# Shaping a nanobody against an archaeal DUF3783 protein

A tryptophan on a helix near the C terminus was the landmark of this site, which also took in a stretch of β-strand and a second, largely polar helical face. The target was a DUF3783 domain-containing protein from a Thermoplasmatota archaeon, and the binder was a nanobody.

Target sequence: MNPGILVYGYDKHDADLICESITQTLQKPIFVTSAVDNESETINSLIDQQHQNKFEEKNTKIIMFISIKNEEIQQILKVFPINVKRPIFCGLTKHNISWPFTDLQEHLLEEQSYWEQQKSTN

Starting nanobody: EVQLVESGGGLVQPGGSLRLSCTASGMTFDDYWMGWYRQAPGNQRELAATINNDGIIVYADSVKGRFTISRDKNTVYLQMNSLKPEDTAVYYCHLVVFTATGLIVEYWGQGTQVTVSS

A model of the two together, with the target as the first chain:
């Protein structure tokens, strides 16, 4: 599987900035897929890229890394564009590949809230 | 509650040694990378060394052979030998956790100063 990202909740301009940053960091091309207007599709189906990508501003922002090594992900996070709202970051797993995007979104929001509570306490 | 508790650092002469430690308190993790980034004045933060839950290690080229990262449970250690003035920086503990649902969570320490000066 080629390296790529699922990008959700950014308009076209910001999505392009994100893709440029990641491509520059990896020094190789990546594929890009979007769940906008296809939120009921499984992650596997979205990766298959049978749809035309649409980029639309949403309140919830998600970036999924696909076939990108964890050490490379660390570098991407470090240089992530500062003028773009930081998303919920996630990676493709053997389990979440079969989930509809709506299920992924729900799980990520719930888990992110848990972890944000842990960070805000001292 | 997850906290990174850092210790070590200080002033040392060229050729000297320091040992940094960082403990991830509050939870244990199955899939993670934990280690050290450093930032010298006027520069961007850069990787020094990191280790994952399986003991796989990545070093920056500038520290290979001089720095050794290791872990014991939820604590990582950075043994810094043969220190040079260019190693002068704030060293930040960094933890990245990859959860079972795929979520990626980052934690940063407050940083500890390492100064190498004659």
């Amino acid at each position: 599987m080629n390296p790529g990202i699922l990008v959700y909740g950014y308009d076209k301009h910001d999505a392009d900035l994100i893709c440029e940053s990641i491509t520059q960091t990896l020094q190789k091309p990546i594929f890009v897929t979007s769940a906008v207007d296809n939120e009921s599709e499984t992650i596997n189906s979205l990766i298959d890229q049978q749809h035309q990508n649409k980029f639309e501003e949403k309140n919830t922002k998600i970036i999924m890394f696909i076939s990108i090594k964890n050490e490379e992900i660390q570098q991407i996070l470090k240089v992530f564009p500062i003028n773009v709202k930081r998303p919920i970051f996630c990676g493709l797993t053997k389990h979440n590949i079969s989930w509809p995007f709506t299920d992924l979104q729900e799980h990520l929001l719930e888990e992110q809230s848990y972890w944000e509570q842990q960070k805000s306490t001292n | 509650e997850v906290q990174l508790v850092e210790s070590g650092g200080g002033l040392v002469q060229p050729g000297g040694s320091l040992r940094l430690s960082c403990t991830a308190s509050g939870m244990t993790f199955d899939d993670y990378w934990m280690g050290w980034y450093r930032q010298a004045p006027g520069n961007q933060r850069e990787l020094a060394a990191t280790i994952n839950n399986d003991g796989i290690i990545v070093y920056a080229d500038s520290v290979k052979g001089r720095f050794t990262i290791s872990r014991d449970k939820n604590t990582v250690y950075l043994q810094m030998n043969s220190l040079k003035p260019e190693d002068t920086a704030v060293y930040y503990c960094h933890l990245v956790v990859f959860t079972a649902t795929g979520l990626i969570v980052e934690y940063w320490g407050q940083g500890t100063q390492v100064t190498v000066s004659s």

Every structure and outcome here was predicted by a model, and none was tested by experiment. Numbering runs sequentially along each chain, not by an antibody scheme, and residues belong to the binder unless marked as the target's.

The nanobody's third binding loop, CDR3, paired with the target strand and reached toward target Trp115, while CDR1 and the framework met the helical face around target Gln74. Each round applied swaps to the running best, initially the starting design.

## Valine in place of Ile104, methionine in place of Tyr107

In CDR3, Ile104 lay against target Phe65, Ile73, Phe89 and Cys90, its backbone hydrogen-bonded to that of Phe89. Tyr107 met target Trp115 and Lys119. The complex bearing both swaps was predicted to be about as tight as the running best, which stayed.

Methionine kept the tyrosine's partners. The shorter valine held the backbone bond but lost target Phe65 and Ile73, while Val96 gained target Leu77.

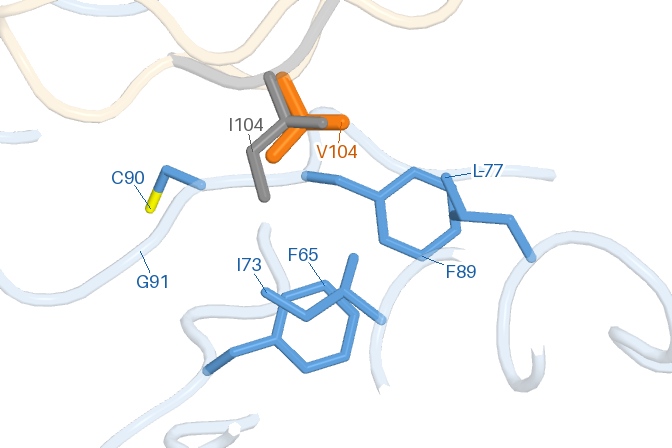
Valine in place of Ile104 near target Phe65, Ile73 and Phe89, with the old side chain gray, the new one orange and target residues blue. These views use one predicted model apiece and draw its polar contacts as dashes; the text follows the consensus of the predictions, so the two can differ.

## Histidine in place of Val105

Val105, in CDR3, rested against target Trp115. The predicted binding call for histidine was a loss, and valine stayed.

The more polar ring only grazed the tryptophan, probably a poorer fit in this setting. The backbone bond from Glu106 to target Lys119 also disappeared.

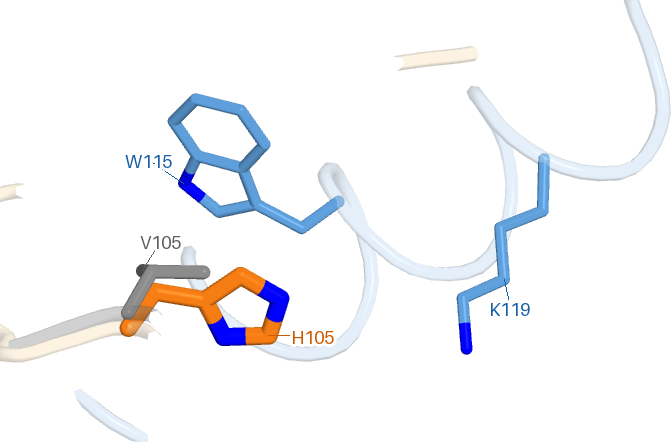
Histidine in place of Val105, beside target Trp115 and Lys119.

## Tyrosine in place of Trp33, histidine in place of Thr101

Trp33, in CDR1, covered target Asn70 and Gln74. Thr101, in CDR3, touched target Trp99 and hydrogen-bonded to target Glu111 and, through its backbone, target Asn96. With these swaps, predicted binding went down, and both were dropped.

Tyr33 added hydrogen bonding to target Glu71, but His101 kept only the backbone bond. Losing threonine's small, well-placed hydroxyl may have outweighed the gain.

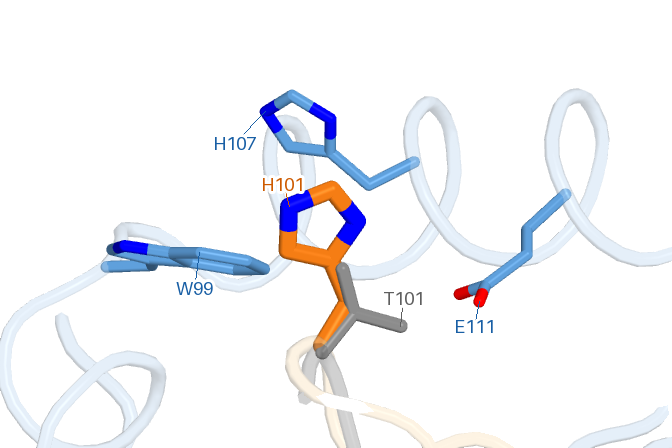
Histidine in place of Thr101, beside target Trp99, His107 and Glu111.

## Glycine in place of Ala100, asparagine of Val105, leucine of Glu106, phenylalanine of Tyr107

Along CDR3, Ala100 brushed target Thr93, and Val105 and Tyr107 met target Trp115. Glu106 formed a salt bridge with target Arg86 and contacted target Leu77 and Lys119. The set was predicted to be unfavorable for binding and was discarded.

Positions 100, 105 and 107 kept their partners, but uncharged Leu106 could not form the salt bridge, a plausible cause. Phe29 also left target Trp115.

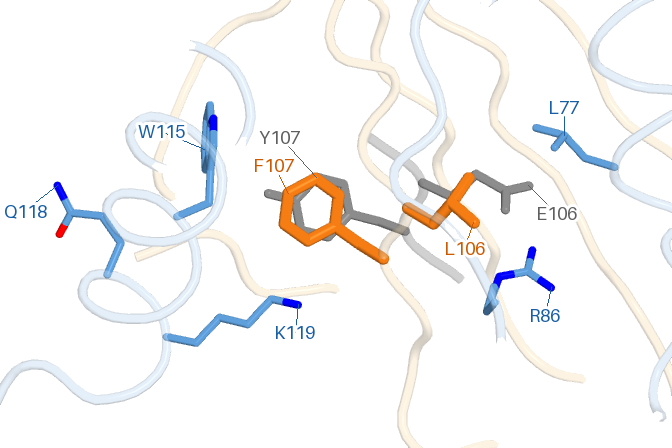
Leucine in place of Glu106 and phenylalanine in place of Tyr107, near target Arg86, Trp115 and Lys119.

## Arginine in place of Asp31, tyrosine of Thr99, proline of Leu103, phenylalanine of Val105

Asp31, in CDR1, skimmed target Asn70. In CDR3, Thr99 hydrogen-bonded to target Glu111, Leu103 met target Leu108 and Glu111, and both joined Val105 against target Trp115. The variant complex was predicted to be far looser and was not kept.

No reliable binding arrangement emerged. Proline restricts the backbone and could have distorted the strand pairing on either side, though any of the swaps might have contributed.

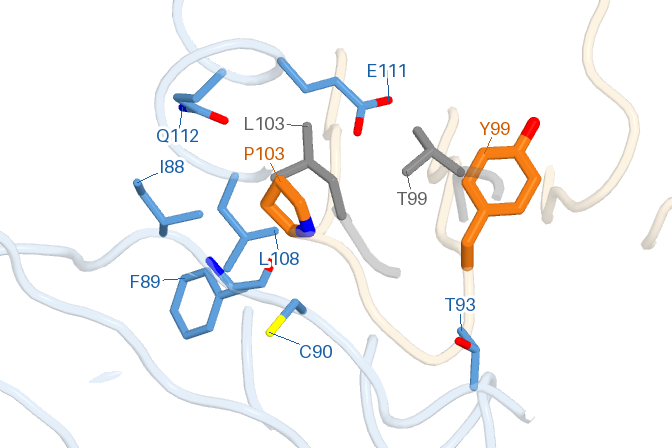
Proline in place of Leu103 and tyrosine in place of Thr99, overlaid on the earlier design's pose near target Phe89, Leu108 and Glu111.

## Asparagine in place of Thr99, tyrosine in place of Ile104

This round changed the threonine bonded to target Glu111 and the isoleucine nestled against target Phe65 and Ile73. The predicted binding call was a large loss, so neither swap survived.

The model could not place the nanobody with confidence. Tyrosine may have been too bulky for that hydrophobic recess, but its effect was inseparable from asparagine's.

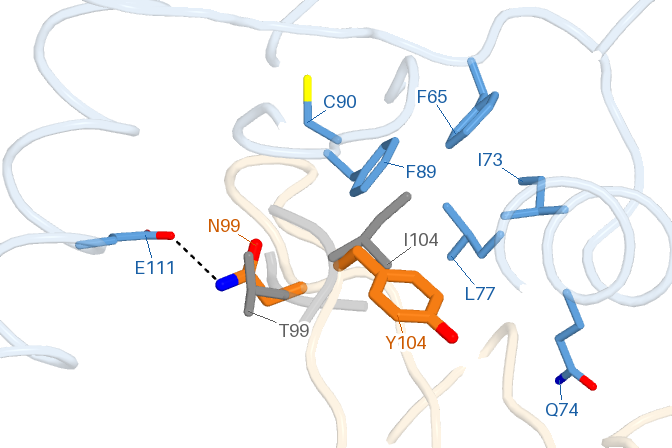
Tyrosine in place of Ile104 and asparagine in place of Thr99, near target Phe65, Ile73 and Glu111.

## Serine in place of Val96, glutamate of Phe98, histidine of Thr101, leucine of Gly102

In CDR3, Val96 touched target Gln74, and Phe98 covered target Asn70 and Ile73. Thr101 bonded to target Asn96 and Glu111, and Gly102 paired backbones with target Gly91. Predicted binding fell sharply, and the running best stood.

The variant's position was left uncertain. The swaps removed hydrophobic surface and added bulk where the backbones approached closely, and either could have been damaging.

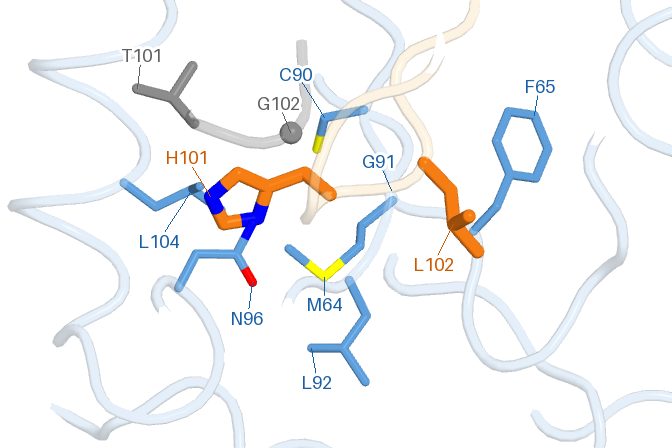
Histidine in place of Thr101 and leucine in place of Gly102, overlaid on the earlier design's pose near target Cys90, Gly91 and Asn96.

## Glutamine in place of Phe98, glutamate of Thr99, valine of Thr101, leucine of Gly102

Phe98 lay against target Asn70 and Ile73, both threonines bonded to target Glu111, and Gly102 to target Gly91. The combination was predicted to be highly unfavorable and was set aside.

Again no dependable complex appeared. Besides possible crowding at 102, both hydroxyls serving target Glu111 were gone, one replaced by a potentially repulsive negative charge.

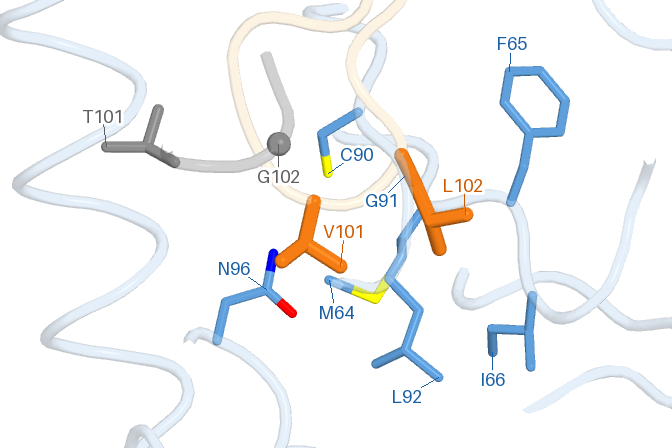
Leucine in place of Gly102 and valine in place of Thr101, overlaid on the earlier design's pose near target Cys90, Gly91 and Asn96.

## Valine in place of Ile104

This swap shortened the side chain reaching target Phe65 and Ile73, now with Tyr107 intact. The complex was predicted to be looser, and isoleucine stayed.

Valine again lost both residues while preserving the backbone pairing, suggesting that isoleucine's extra carbon usefully filled the recess. Met107 may have compensated in the first round, although its contacts did not show how.

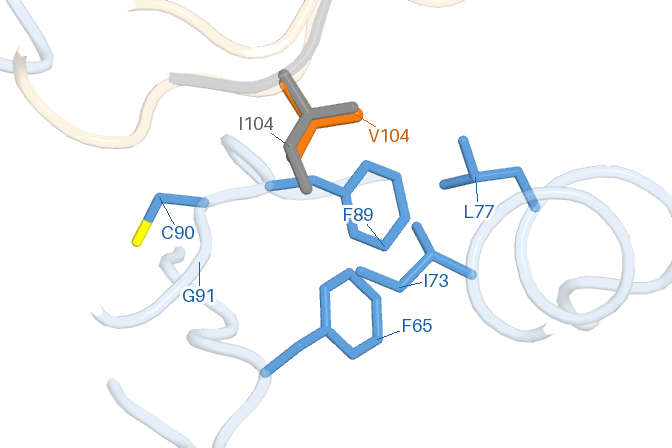
Valine in place of Ile104, among target Phe65, Ile73, Phe89 and Cys90.

## Tyrosine in place of Thr101, arginine of Gly102 and Leu103, threonine of Val105

These CDR3 residues spanned target Asn96, Gly91, Leu108, Glu111 and Trp115. The predicted binding call was a heavy loss, and the swaps were abandoned.

No trustworthy placement was found. Several long side chains probably overfilled the closely fitted loop, but none could be singled out.

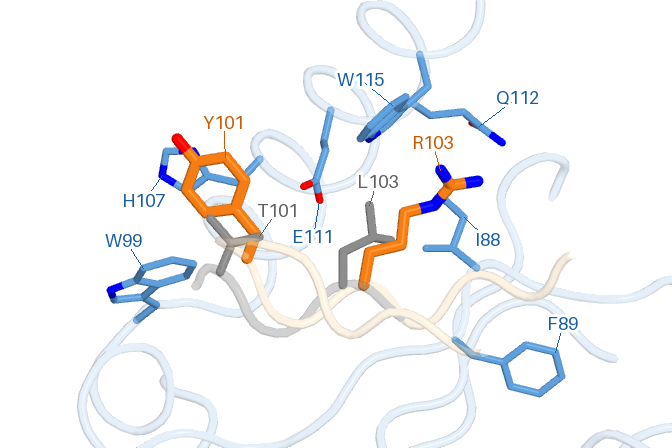
Arginine in place of Leu103 and tyrosine in place of Thr101, near target Trp99, Glu111 and Trp115.

## Arginine in place of Leu103

Leu103 sat against target Leu108, Glu111 and Trp115. With arginine alone, predicted binding went down, so leucine remained.

Arginine reached target Ile88, Leu108 and Gln112 but formed no salt bridge with target Glu111. Both it and Val105 lost target Trp115, suggesting that a charged chain suited this partly hydrophobic patch poorly.

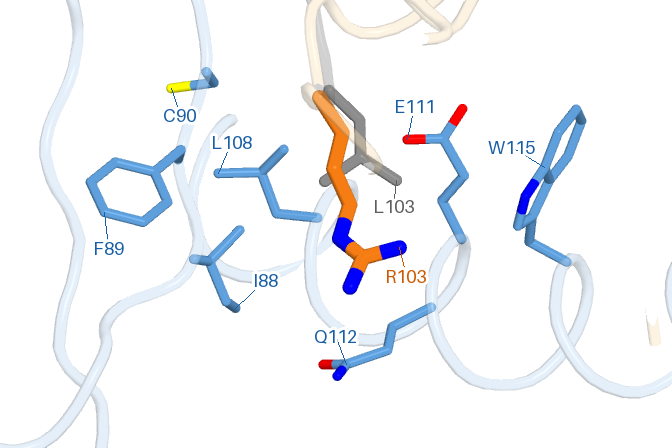
Arginine in place of Leu103, among target Ile88, Leu108, Glu111 and Trp115.

## Tyrosine in place of Phe98

This swap added a hydroxyl to the ring covering target Asn70 and Ile73. It was predicted to be unfavorable and was not adopted.

Tyrosine kept target Asn70 but lost Ile73. The hydroxyl gained no hydrogen bond to the target and may have displaced the ring from its hydrophobic partner.

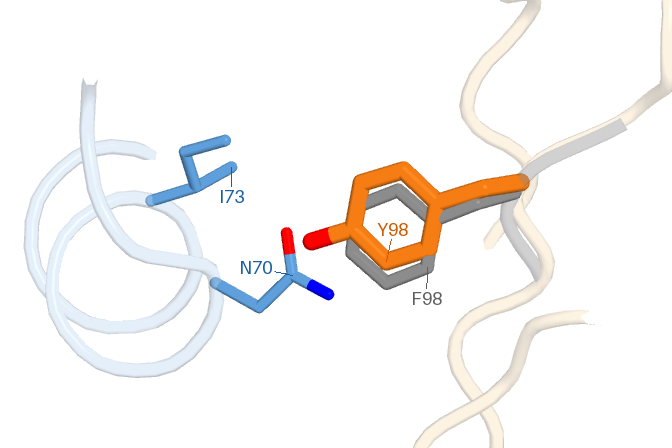
Tyrosine in place of Phe98, beside target Asn70 and Ile73.

## Serine in place of Asp30, isoleucine of Val58 and Val105, arginine of Phe98

Asp30 in CDR1 and Val58 in CDR2 had no steady target partners. Phe98 met target Asn70 and Ile73, and Val105 met target Trp115. The complex was predicted to be much like the running best, which was retained.

Arg98 hydrogen-bonded to target Asn70, Trp33 took over target Ile73, and Ile58 reached target Glu71. Ile105 held target Trp115, but Thr99 and Tyr107 lost it. Gains and losses apparently balanced.

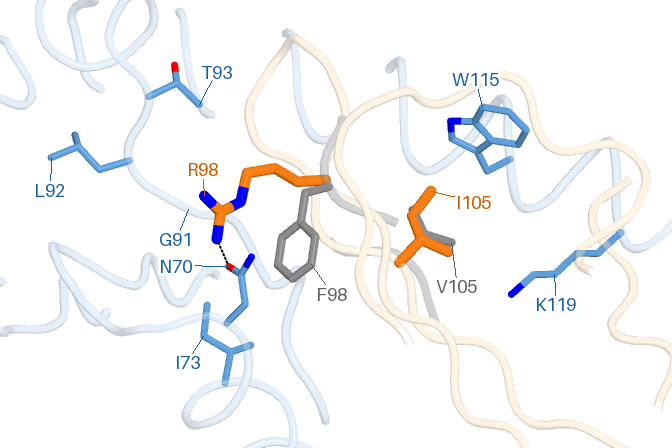
Arginine in place of Phe98 and isoleucine in place of Val105, near target Asn70, Ile73 and Trp115.

## Isoleucine in place of Trp33

The large CDR1 ring lay across target Asn70 and Gln74. The predicted binding call for isoleucine was a gain, making this the running best.

Isoleucine kept both partners and added target Glu71. Asn52 now hydrogen-bonded to target Glu71 and His94 to target Gln74, so the smaller residue may have let its neighbors approach the helix. The backbone bond from Glu106 to target Lys119 vanished here too, making it a weak explanation for earlier losses.

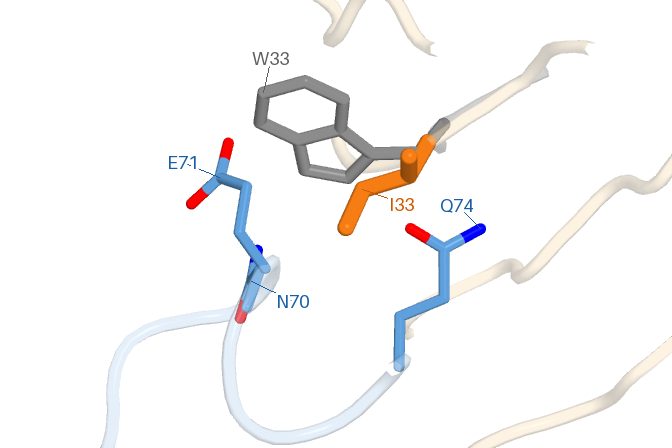
Isoleucine in place of Trp33, beside target Asn70, Glu71 and Gln74.

## Threonine in place of Asp31, serine in place of Asn52

In the running best, Asp31 of CDR1 hydrogen-bonded to target Asn70, and Asn52 of CDR2 to target Glu71. Predicted binding went up, and both swaps were carried forward.

Neither replacement kept its hydrogen bond, though Ile56 gained target Glu71 and Glu1 engaged target Thr121. These contacts did not clearly explain the gain. Removing a negative charge near target Glu71 may have helped.

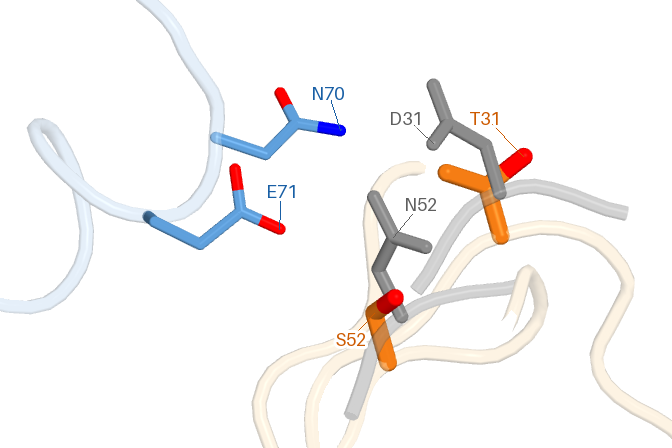
Threonine in place of Asp31 and serine in place of Asn52, beside target Asn70 and Glu71.

## Tyrosine in place of Leu103, histidine in place of Val105

Both old residues touched target Trp115, and Leu103 also met target Leu108 and Glu111. The pair was predicted to be unfavorable and was left out of the running best.

Tyrosine added target Ile88 and Gln112, and histidine held target Trp115, but Glu106 and Tyr107 lost contacts with target Lys119. The rings may have shifted the end of the loop; broader contact alone was not enough.

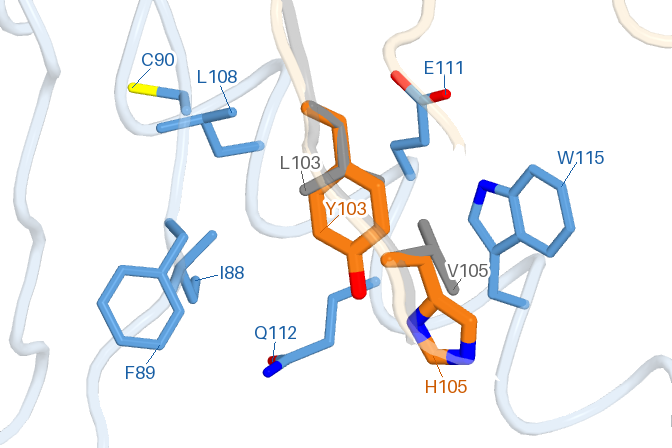
Tyrosine in place of Leu103 and histidine in place of Val105, near target Ile88, Gln112 and Trp115.

## Leucine in place of Phe98

This round exchanged the ring on target Asn70 and Ile73 for a smaller, branched hydrophobe. The complex was predicted to be much looser, and phenylalanine stayed.

Leucine lost both partners and met target Gly91 instead, while Glu1 left target Gln118 and Thr121. Hydrophobicity seemed insufficient without the reach to cover the helix.

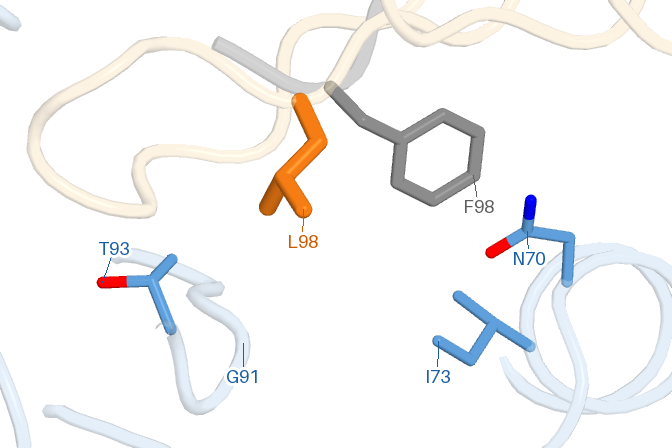
Leucine in place of Phe98, near target Asn70, Ile73 and Gly91.

## Asparagine in place of Thr31, leucine of Val96, tyrosine of Leu103, histidine of Val105

Thr31 only brushed target Asn70, as Val96 did target Gln74 and Leu77. Leu103 and Val105 still lay against target Trp115. The predicted binding call was a gain, and all four swaps entered the running best.

Asn31 hydrogen-bonded to target Asn70, Leu96 settled against target Gln74 and Leu77, and framework Tyr37 bonded to target Gln74. Tyr103 and His105 made the same contacts as before. Since that pair alone had lowered predicted binding, the reversal pointed to Asn31, Leu96 or both, probably through a closer fit to the helix.

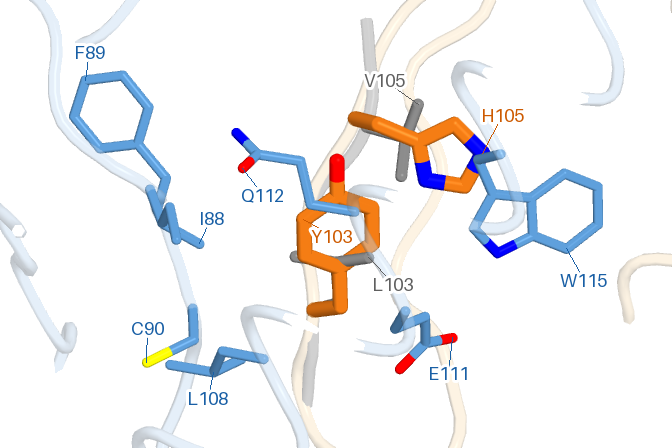
Tyrosine in place of Leu103 and histidine in place of Val105, near target Leu108, Glu111 and Trp115.

## Valine in place of Asn31 and Thr99

Asn31 hydrogen-bonded to target Asn70, and Thr99 to target Glu111. With both valines, predicted binding dropped steeply, and the running best stood.

Both bonds disappeared, and Phe29 left target Trp115. Valine resembles threonine in shape but lacks its hydroxyl. Position 31 had managed without a hydrogen bond earlier, making Thr99 the likelier source of the loss, though it was never changed alone.

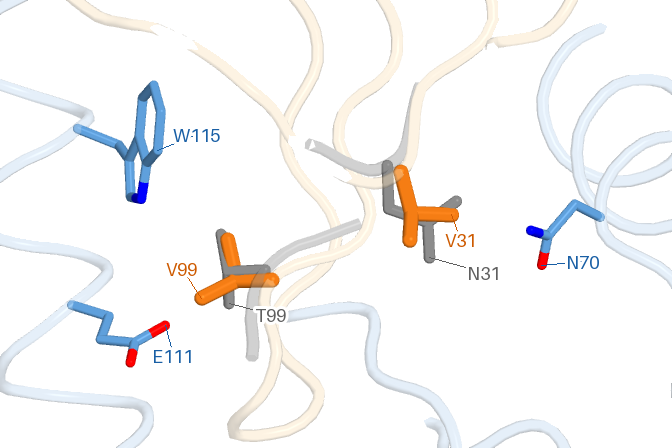
Valine in place of Thr99 and Asn31, near target Asn70, Glu111 and Trp115.

## What the target wanted

The overall best carried Asn31, Ile33, Ser52, Leu96, Tyr103 and His105. It was predicted to bind far better than the starting design, with a confidently modelled interface.

Final nanobody: EVQLVESGGGLVQPGGSLRLSCTASGMTFDNYIMGWYRQAPGNQRELAATISNDGIIVYADSVKGRFTISRDKNTVYLQMNSLKPEDTAVYYCHLLVFTATGYIHEYWGQGTQVTVSS

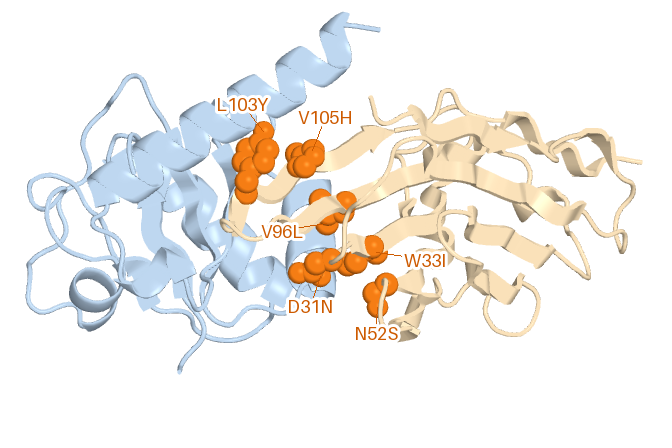
The final complex, with the target pale blue, the binder pale orange and side chains that differ from the start as orange spheres.

The predictions favored a CDR3 paired with the target strand through Gly102 and Ile104, with isoleucine long enough to reach target Phe65 and Ile73. They also favored threonines at 99 and 101 facing target Glu111, and Glu106 opposite target Arg86. Support for the glycine, threonines and glutamate came only from combined swaps.

On the helical face, the predictions favored Phe98 over target Ile73 and compact isoleucine at 33. Leu96 against target Gln74 and Leu77 and Asn31 bonding to target Asn70 were favored as part of a set. Around target Trp115, either leucine and valine or tyrosine and histidine could serve at 103 and 105, the rings paying off only alongside the swaps at 31 and 96.

The predictions discouraged arginine at 103, tyrosine or leucine at 98, and valine alone at 104. Above all, they disfavored combinations that crowded the strand-pairing segment or stripped the hydroxyls facing target Glu111.